Designing a minibinder for an archaeal nucleoside-triphosphatase

The target is the nucleoside-triphosphatase DSO09_01270 from Candidatus Verstraetearchaeota, possibly just one domain of it.

Target sequence: MKNMKKAFITGRPGIGKSTVLKEVVNVLKNKGWKIGGIICPEIRRNGIRIGFNIIDILSNTSGILASIDSYNGPRIGRYYVNINNIEKIAIPAIKKSLEEAHLTVIDEIGPMELLSEKFYNLIKEILSIDKPILCVIHKSLVKEFSLKFPNIPIFEVTEGNRSFISNKILDYLLR

The starting design is a helical minibinder of 73 residues: DREEEEAEEAEFTEALKKLKAGELTEEEFLELFASLSLLRARVFFYSFTEGLDDESYEFYIDFWQKFSAAREQ

A model of the two together, with the target as the first chain:
């Protein structure tokens, strides 16, 4: 089934955005959809978040997005961001997914990823093509993205809708 | 370069604190940082809001959305 729809998922940190995304993705996988793109899971040491990875969903290739350890790169909060890994892992993963998968997932587009101009330019480019794309976006980007992409709905995860918002996203994507 | 960026970040974060405290208006904040790039402002904002309690986070996110929308014009 070809579906040209795009959607944004957003919400405050810790509200369960990645869980909602996984719920949507699991239903689509059970319907035979091939899922590609990137996820950026936390790296923890003794229960303390020390950074984030970038993982190519299709290949499982991975690298550090950001960490508290010193790298030669810009700093956001206590994290040093690895722009090279954004550009050599995330960008190719997204491009490959657009060629090979039924749905491209990007979890998350946030201030760290947007330190790469190449990544930001890719995001703007791919949101205009006729391919199904589901992005988790950092809440600080909601106004900017709603102005730039007014025809892409934004689904905000809240405590009040957490139990049913994945069904709303699926209803949208599948109709 | 870093010393200048750290000074800009300190000014930005101090102004954010004044905003929540009611010691600076939203309009005054916009004027103070009119020349600061949106990218740099986003970096400073994200760094500042990391680890804030829920109430403070909601306040600053609401303001940021107004700030970023104003800068898109």
């Amino acid at each position: 089934m070809k579906n040209m729809k795009k959607a944004f998922i957003t919400g405050r940190p810790g509200i369960g955005k990645s869980t909602v995304l996984k719920e949507v993705v699991n239903v689509l996988k059970n319907k035979g959809w091939k899922i590609g793109g990137i996820i950026c899971p936390e790296i923890r040491r003794n229960g303390i978040r020390i950074g984030f990875n970038i993982i190519d969903i299709l290949s499982n290739t991975s690298g550090i997005l950001a960490s508290i350890d010193s790298y030669n790169g810009p700093r956001i909060g206590r994290y040093y961001v690895n722009i090279n890994n954004i550009e050599k892992i995330a960008i190719p993963a997204i491009k490959k997914s657009l060629e090979e998968a039924h749905l491209t997932v990007i979890d998350e587009i946030g201030p760290m990823e947007l330190l790469s101009e190449k990544f930001y330019n890719l995001i703007k480019e791919i949101l205009s093509i006729d391919k199904p794309i589901l992005c988790v976006i950092h809440k600080s980007l909601v106004k900017e993205f709603s102005l730039k992409f007014p025809n892409i709905p934004i689904f905000e995860v809240t405590e009040g809708n957490r139990s049913f918002i994945s069904n709303k996203i699926l209803d949208y994507l599948l109709r | 370069d870093r010393e200048e960026e750290e000074a800009e970040e300190a000014e930005f974060t101090e102004a954010l604190k004044k905003l929540k405290a009611g010691e600076l208006t939203e309009e005054e904040f916009l004027e103070l940082f009119a020349s600061l790039s949106l990218l740099r402002a986003r970096v400073f904002f994200y760094s500042f809001t990391e680890g804030l309690d829920d109430e403070s986070y909601e306040f600053y996110i609401d303001f940021w959305q107004k700030f970023s929308a104003a800068r898109e014009q």

The site on the target includes helical stretches around Pro111 and Lys139, loops bearing Arg12 and Ile76, and Arg49 on a strand. All structures and binding effects described here are computed estimates, untested by experiment. Each candidate is compared with the parent sequence, meaning the best design so far.

1. Does R42E/E72R help or hurt? It is predicted to hurt. In binder helix 3, Arg42 lies against target Pro111 and Leu141 and forms a salt bridge with Glu144. In helix 4, Glu72 pairs with target Lys148, though it also sits near the like-charged Glu144. With both charges reversed, no reliable pose emerges, and the parent sequence stays.

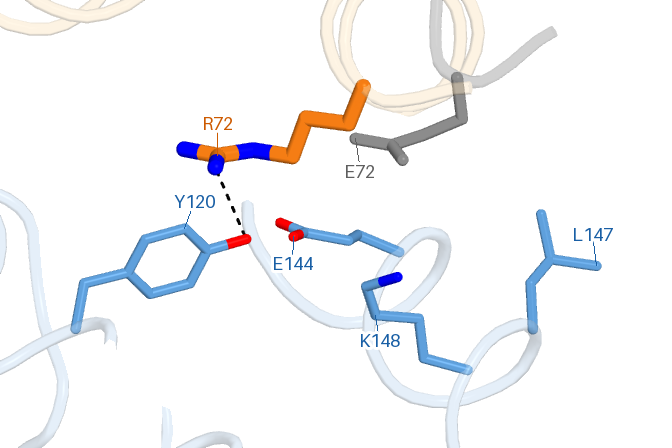
E72R is shown near target Glu144, Leu147 and Lys148, with the old side chain gray, the new one orange and target residues blue. These views use one predicted model apiece and draw its polar contacts as dashes; a bond that most other predictions lack is treated as absent in the text.

2. How does L32Q/L39K affect recognition of the target? Predicted recognition improves. Binder position 32, in helix 2, makes no lasting contact either way. In helix 3, Lys39 touches target Leu115 as leucine did and adds a hydrogen bond to its backbone, which may contribute. Binder Tyr46 also gains contact with target Met112, while binder Glu50 stops resting on target Tyr79. Both edits carry forward.

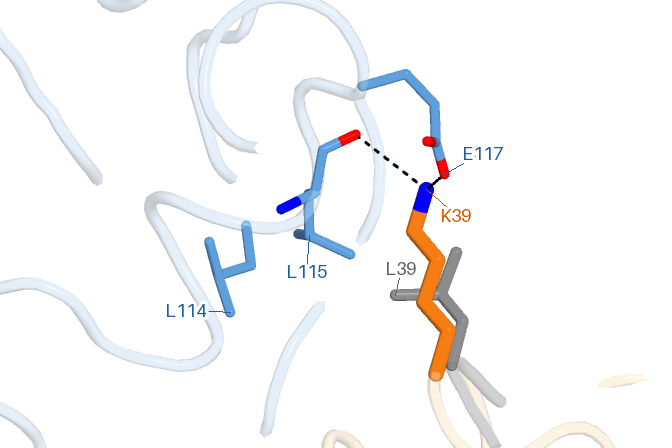
L39K is shown with target Leu114, Leu115 and Glu117.

3. Does the F45M/D54I variant enhance binding? No, it reduces predicted binding. Binder Phe45, in helix 3, rests on target Ser140, and Asp54, in helix 4, pairs with target Arg12 while lying near Glu159. Isoleucine cannot keep that salt bridge, a possible cause, but the candidate has no dependable pose to inspect. It is set aside.

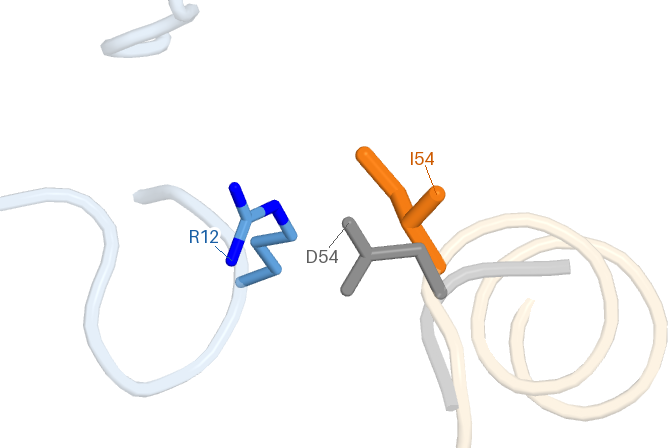
D54I is shown with target Arg12.

4. Good or bad for binding: Y46R/Q65L? Very bad, by prediction. Binder Tyr46, in helix 3, nestles among target Ile76, Pro111, Met112 and His138, while Gln65, in helix 4, leans on target Lys143. Arginine probably suits that largely nonpolar patch poorly, though the candidate cannot be placed with confidence and either edit may be responsible. Neither is kept.

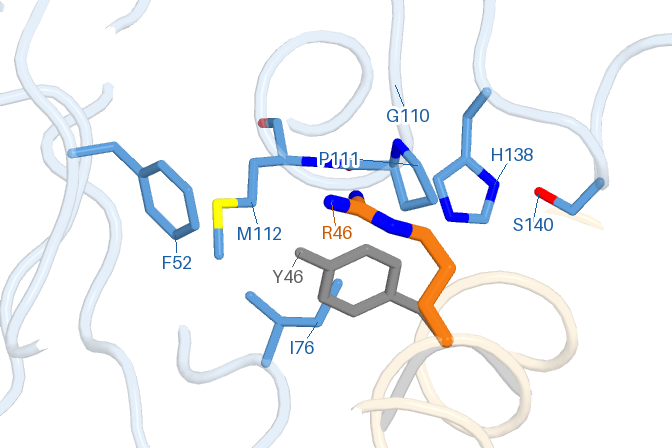
Y46R, laid onto the earlier design's pose, is shown among target Ile76, Pro111, Met112 and His138.

5. Does S47A do anything to binding at all? Yes, it strengthens it in the model. Binder Ser47, in helix 3, hydrogen-bonds to the backbone of target Gly77, which alanine only grazes. Binder Lys39 loses its backbone hydrogen bond too, so the contacts do not explain the gain. Alanine's preference for helices might. The edit joins the parent sequence.

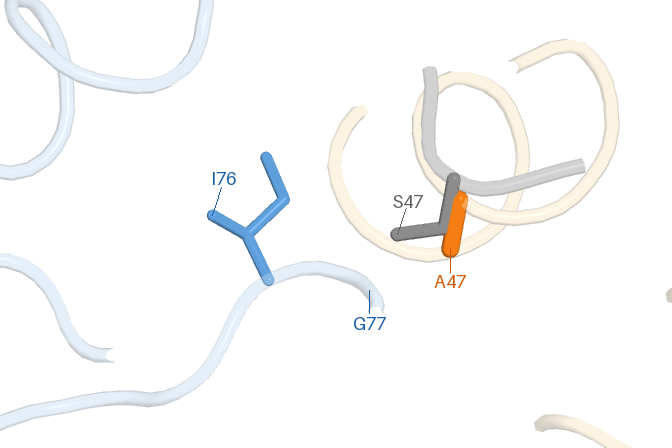
S47A is shown with target Ile76 and Gly77.

6. Does R42V/V43D help or hurt? It is expected to hurt badly. In binder helix 3, valine cannot reproduce Arg42's salt bridge to target Glu144, and aspartate puts a charge where Val43 meets the nonpolar target Ile76. Either could explain why no convincing pose is found. Both edits are dropped.

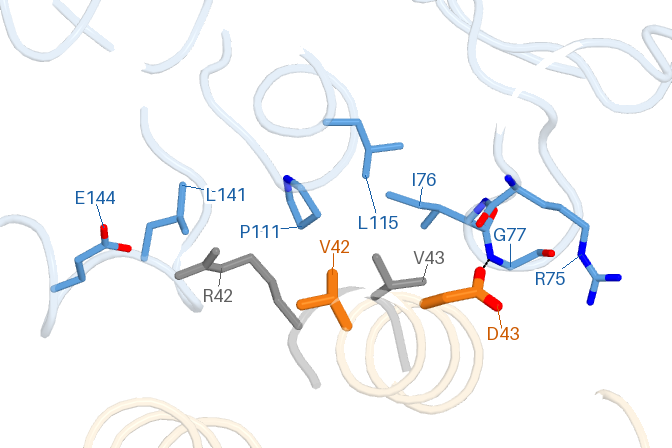
R42V/V43D is shown with target Ile76, Pro111, Leu141 and Glu144.

7. What does D54Q/F63L mean for recognition of the target? Modeled recognition suffers. Both positions lie in binder helix 4. Gln54 still touches target Arg12 but gives up aspartate's salt bridge, which may outweigh removing a like charge near target Glu159. Position 63 has no persistent target contact before or after, though it could affect the fold. The parent sequence stands.

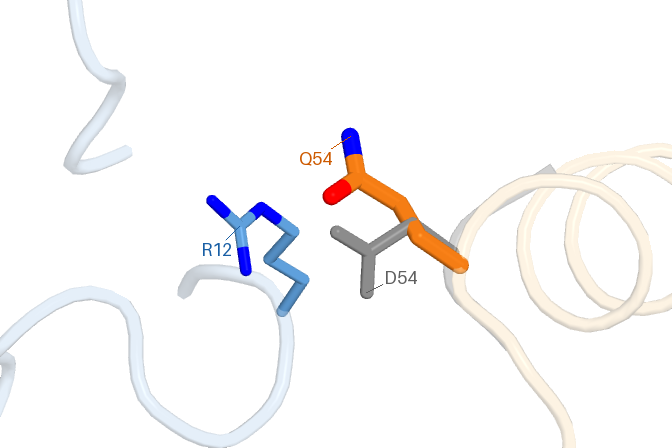
D54Q is shown beside target Arg12.

8. Does the F45N/E50Y variant enhance binding? No, computed binding falls. Binder Asn45 loses phenylalanine's contact with target Ser140. In the loop after helix 3, binder Glu50 forms a salt bridge with target Arg49 and a hydrogen bond with Tyr79. Tyrosine instead touches and hydrogen-bonds to Arg49, perhaps a poor trade for a charge pair. The candidate is discarded.

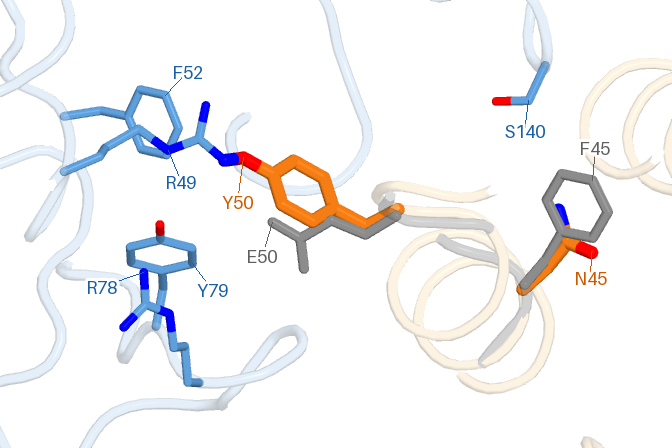
F45N/E50Y is shown with target Arg49, Tyr79 and Ser140.

9. Good or bad for binding: E58D/S68V? Very good, the model says. In binder helix 4, shortening Glu58 to aspartate moves its salt bridge from target Lys139 to Arg12. Further along, Ser68 only brushes target Lys143, whereas valine settles against both Lys143 and Glu144, plausibly using their carbon chains as a nonpolar surface. The edits share the credit and both carry forward.

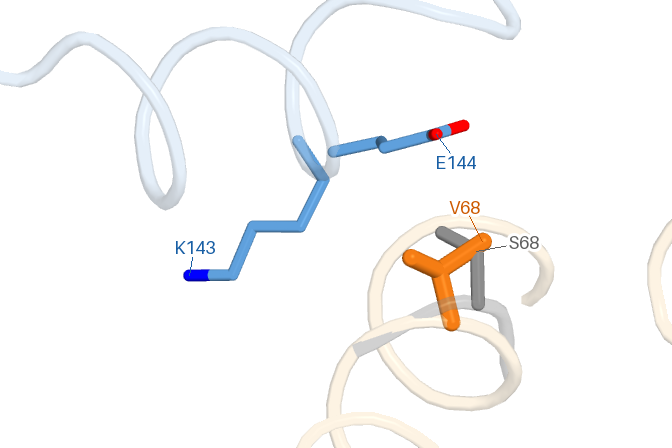
S68V is shown with target Lys143 and Glu144.

10. Does A34K/E72L do anything to binding at all? Yes, predicted binding strengthens. Binder position 34, in a loop, stays clear of the target. Binder Glu72 touches target Leu147 and pairs with Lys148, while leucine gives up that pair and lies against Glu144 and Leu147. A nonpolar side chain may fit better beside a leucine and an acid, although this candidate does not isolate it. Both edits enter the parent sequence.

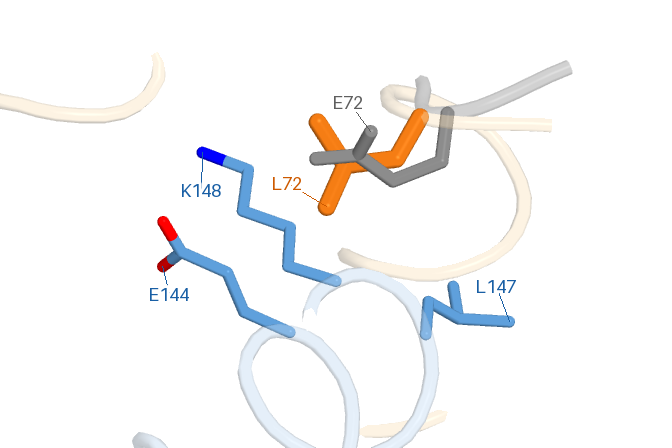
E72L is shown with target Glu144, Leu147 and Lys148.

11. Does R2K/Y57L help or hurt? It hurts greatly in the prediction. In binder helix 1, Arg2 touches the like-charged target Arg75, and lysine loses that contact. In helix 4, Tyr57 spans target Arg12 and Pro13, but leucine reaches only Pro13. Losing the broad ring against arginine seems the likelier cost. Neither edit is retained.

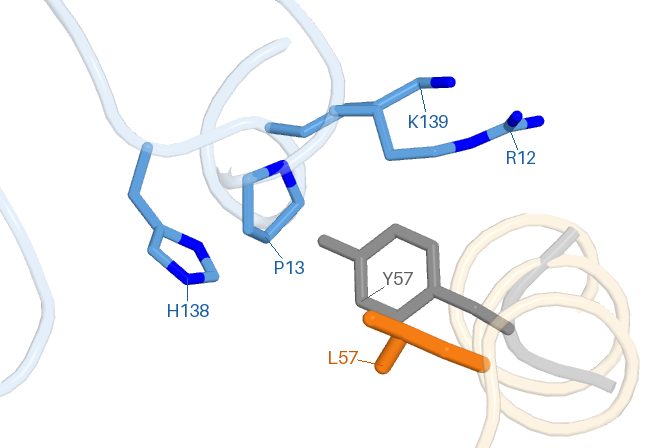
Y57L is shown with target Arg12 and Pro13.

12. How does F45I affect recognition of the target? Predicted recognition looks essentially the same. Isoleucine in binder helix 3 loses phenylalanine's contact with target Ser140, so that contact appears dispensable. This hints that the partner edits mattered more in F45M/D54I and F45N/E50Y, although methionine and asparagine may behave differently. The parent sequence keeps Phe45.

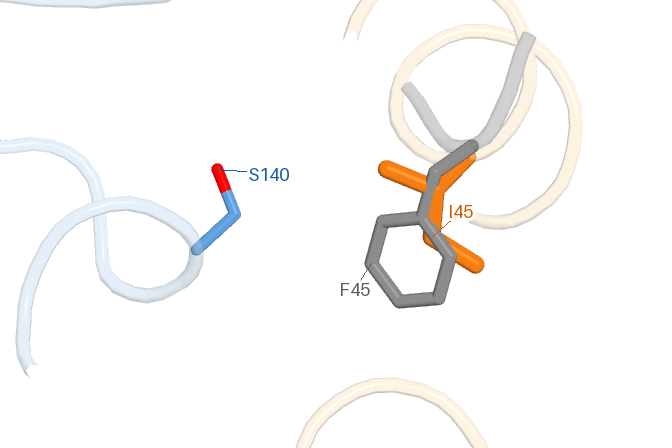
F45I is shown near target Ser140.

13. Does the R42Q/Q65S variant enhance binding? No, modeled binding drops sharply. Binder Gln42 keeps none of arginine's contacts with target Pro111, Leu141 and Glu144. Binder Gln65 hydrogen-bonds to the backbone of target Lys139 and Lys143, whereas serine touches Pro111 in a shifted pose. Binder Lys39 also loses a salt bridge it has by now formed with target Glu117. The original long side chains may hold the binder in register, and both stay.

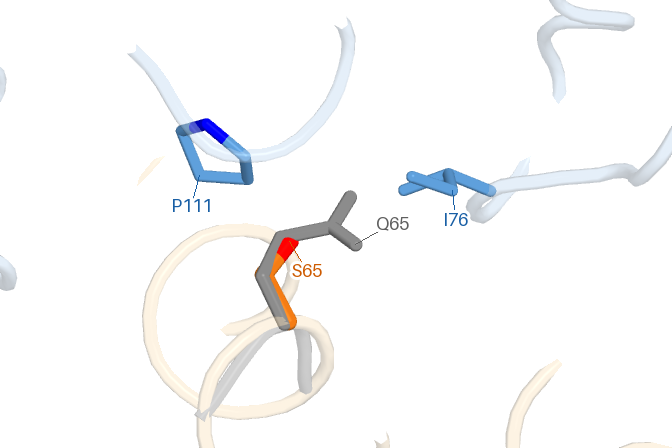
Q65S is shown near target Ile76 and Pro111, with the old binder laid onto the new pose.

14. Good or bad for binding: D58R/I61V? Bad, as computed. In binder helix 4, arginine replaces the acid paired with target Arg12 and finds no stable partner. Ile61 covers target Lys139 and Ser140, but the smaller valine reaches only Lys139. Either loss could matter, and the parent sequence is unchanged.

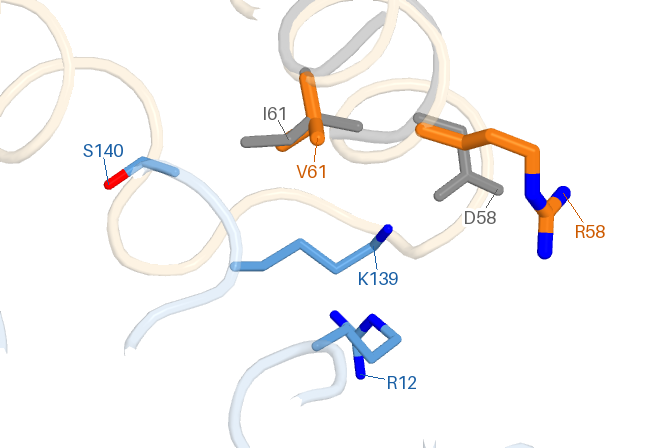
D58R/I61V is shown with target Arg12, Lys139 and Ser140.

15. Does E9Q/I61L do anything to binding at all? Yes, it is expected to weaken it. Neutralizing Glu9, in binder helix 1, removes its salt bridge to target Arg75. Binder Leu61 keeps target Lys139 but misses Ser140 despite matching isoleucine in size, so shape may count. Binder Arg42 also slips off target Pro111. The edits are left behind.

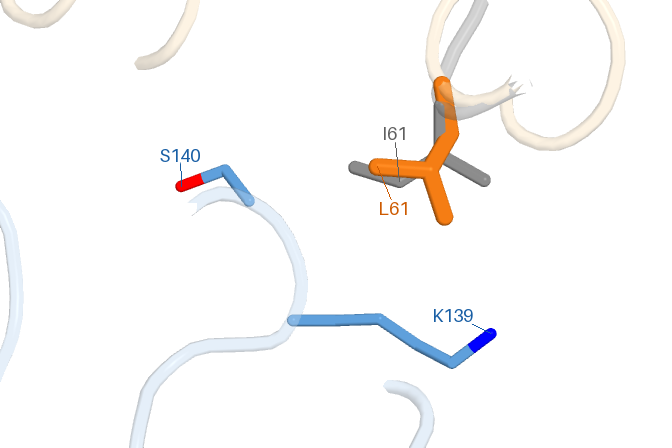
I61L is shown with target Lys139 and Ser140.

16. Does E9Q/E50A help or hurt? The model says it hurts. Binder Gln9 again loses target Arg75. Binder Glu50 by this stage pairs with target Arg49 and Arg78 and hydrogen-bonds to Tyr79, and alanine keeps none of this. These basic parts of the target seem to favor acidic partners, so both glutamates remain.

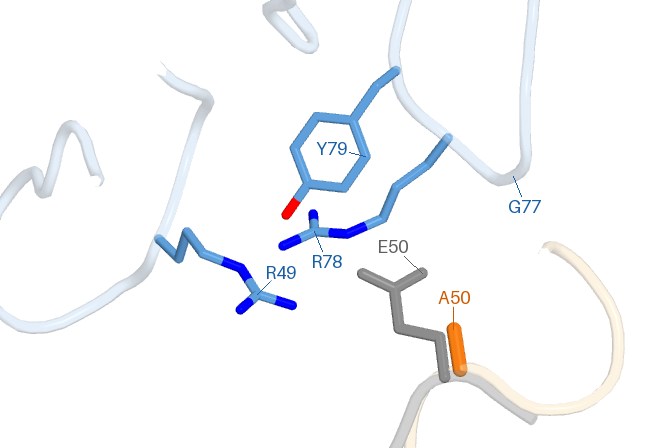
E50A is shown with target Arg49, Arg78 and Tyr79.

17. What does D58Y/I61Q mean for recognition of the target? Recognition is predicted to suffer. Binder Tyr58 rests on target Arg12 and Lys139 but cannot form aspartate's salt bridge. Binder Gln61 touches target Lys139 and Ser140 just as isoleucine does, with a more polar side chain. Keeping contact appears insufficient when the chemistry changes. The candidate is not adopted.

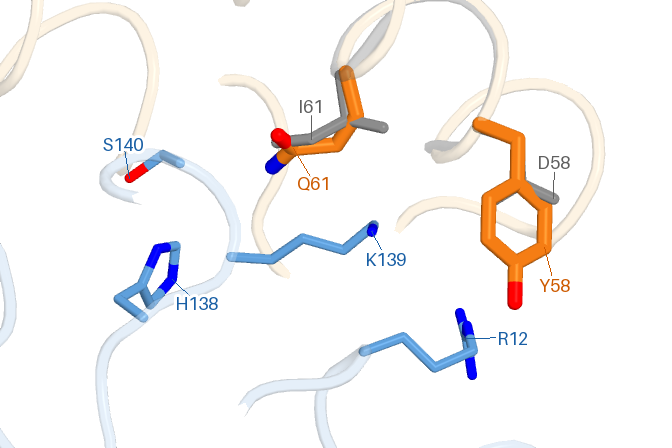
D58Y/I61Q is shown with target Arg12, Lys139 and Ser140.

The best design overall is candidate 10, carrying L32Q/A34K/L39K/S47A/E58D/S68V/E72L. It is predicted to bind far better than the starting design, with a confidently modeled interface.

Final sequence: DREEEEAEEAEFTEALKKLKAGELTEEEFLEQFKSLSLKRARVFFYAFTEGLDDESYDFYIDFWQKFVAARLQ

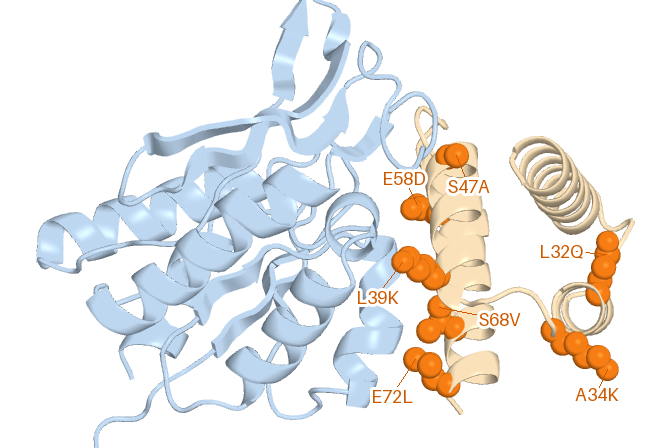
The final complex shows the target in pale blue and the binder in pale orange, with side chains that differ from the start as orange spheres.

What does this target want from a binder? Since most edits come in pairs, most single-position preferences are inferences. In binder helix 3, the predictions favor Arg42 reaching target Glu144, nonpolar Val43 on target Ile76, and aromatic Tyr46 in the patch around target Pro111. Lys39 suits target Leu115 and Glu117, alanine beats serine at binder position 47, and position 45 tolerates isoleucine.

In binder helix 4, they favor Tyr57 across target Arg12 and Pro13, Ile61 on target Lys139 and Ser140, and Gln65 bonding to the nearby backbone. Nonpolar Val68 and Leu72 suit the target surface from Lys143 to Leu147. Binder Trp64 also hydrogen-bonds to the backbone of target Ser140, but is never varied.

The target's arginines favor acids: binder Glu9 for Arg75, Glu50 for Arg49 and Arg78, and Asp54 and Asp58 near Arg12. The predictions argue against removing those charges, replacing binder Arg42, Tyr57, Ile61 or Gln65, or putting charged side chains at binder positions 43 and 46.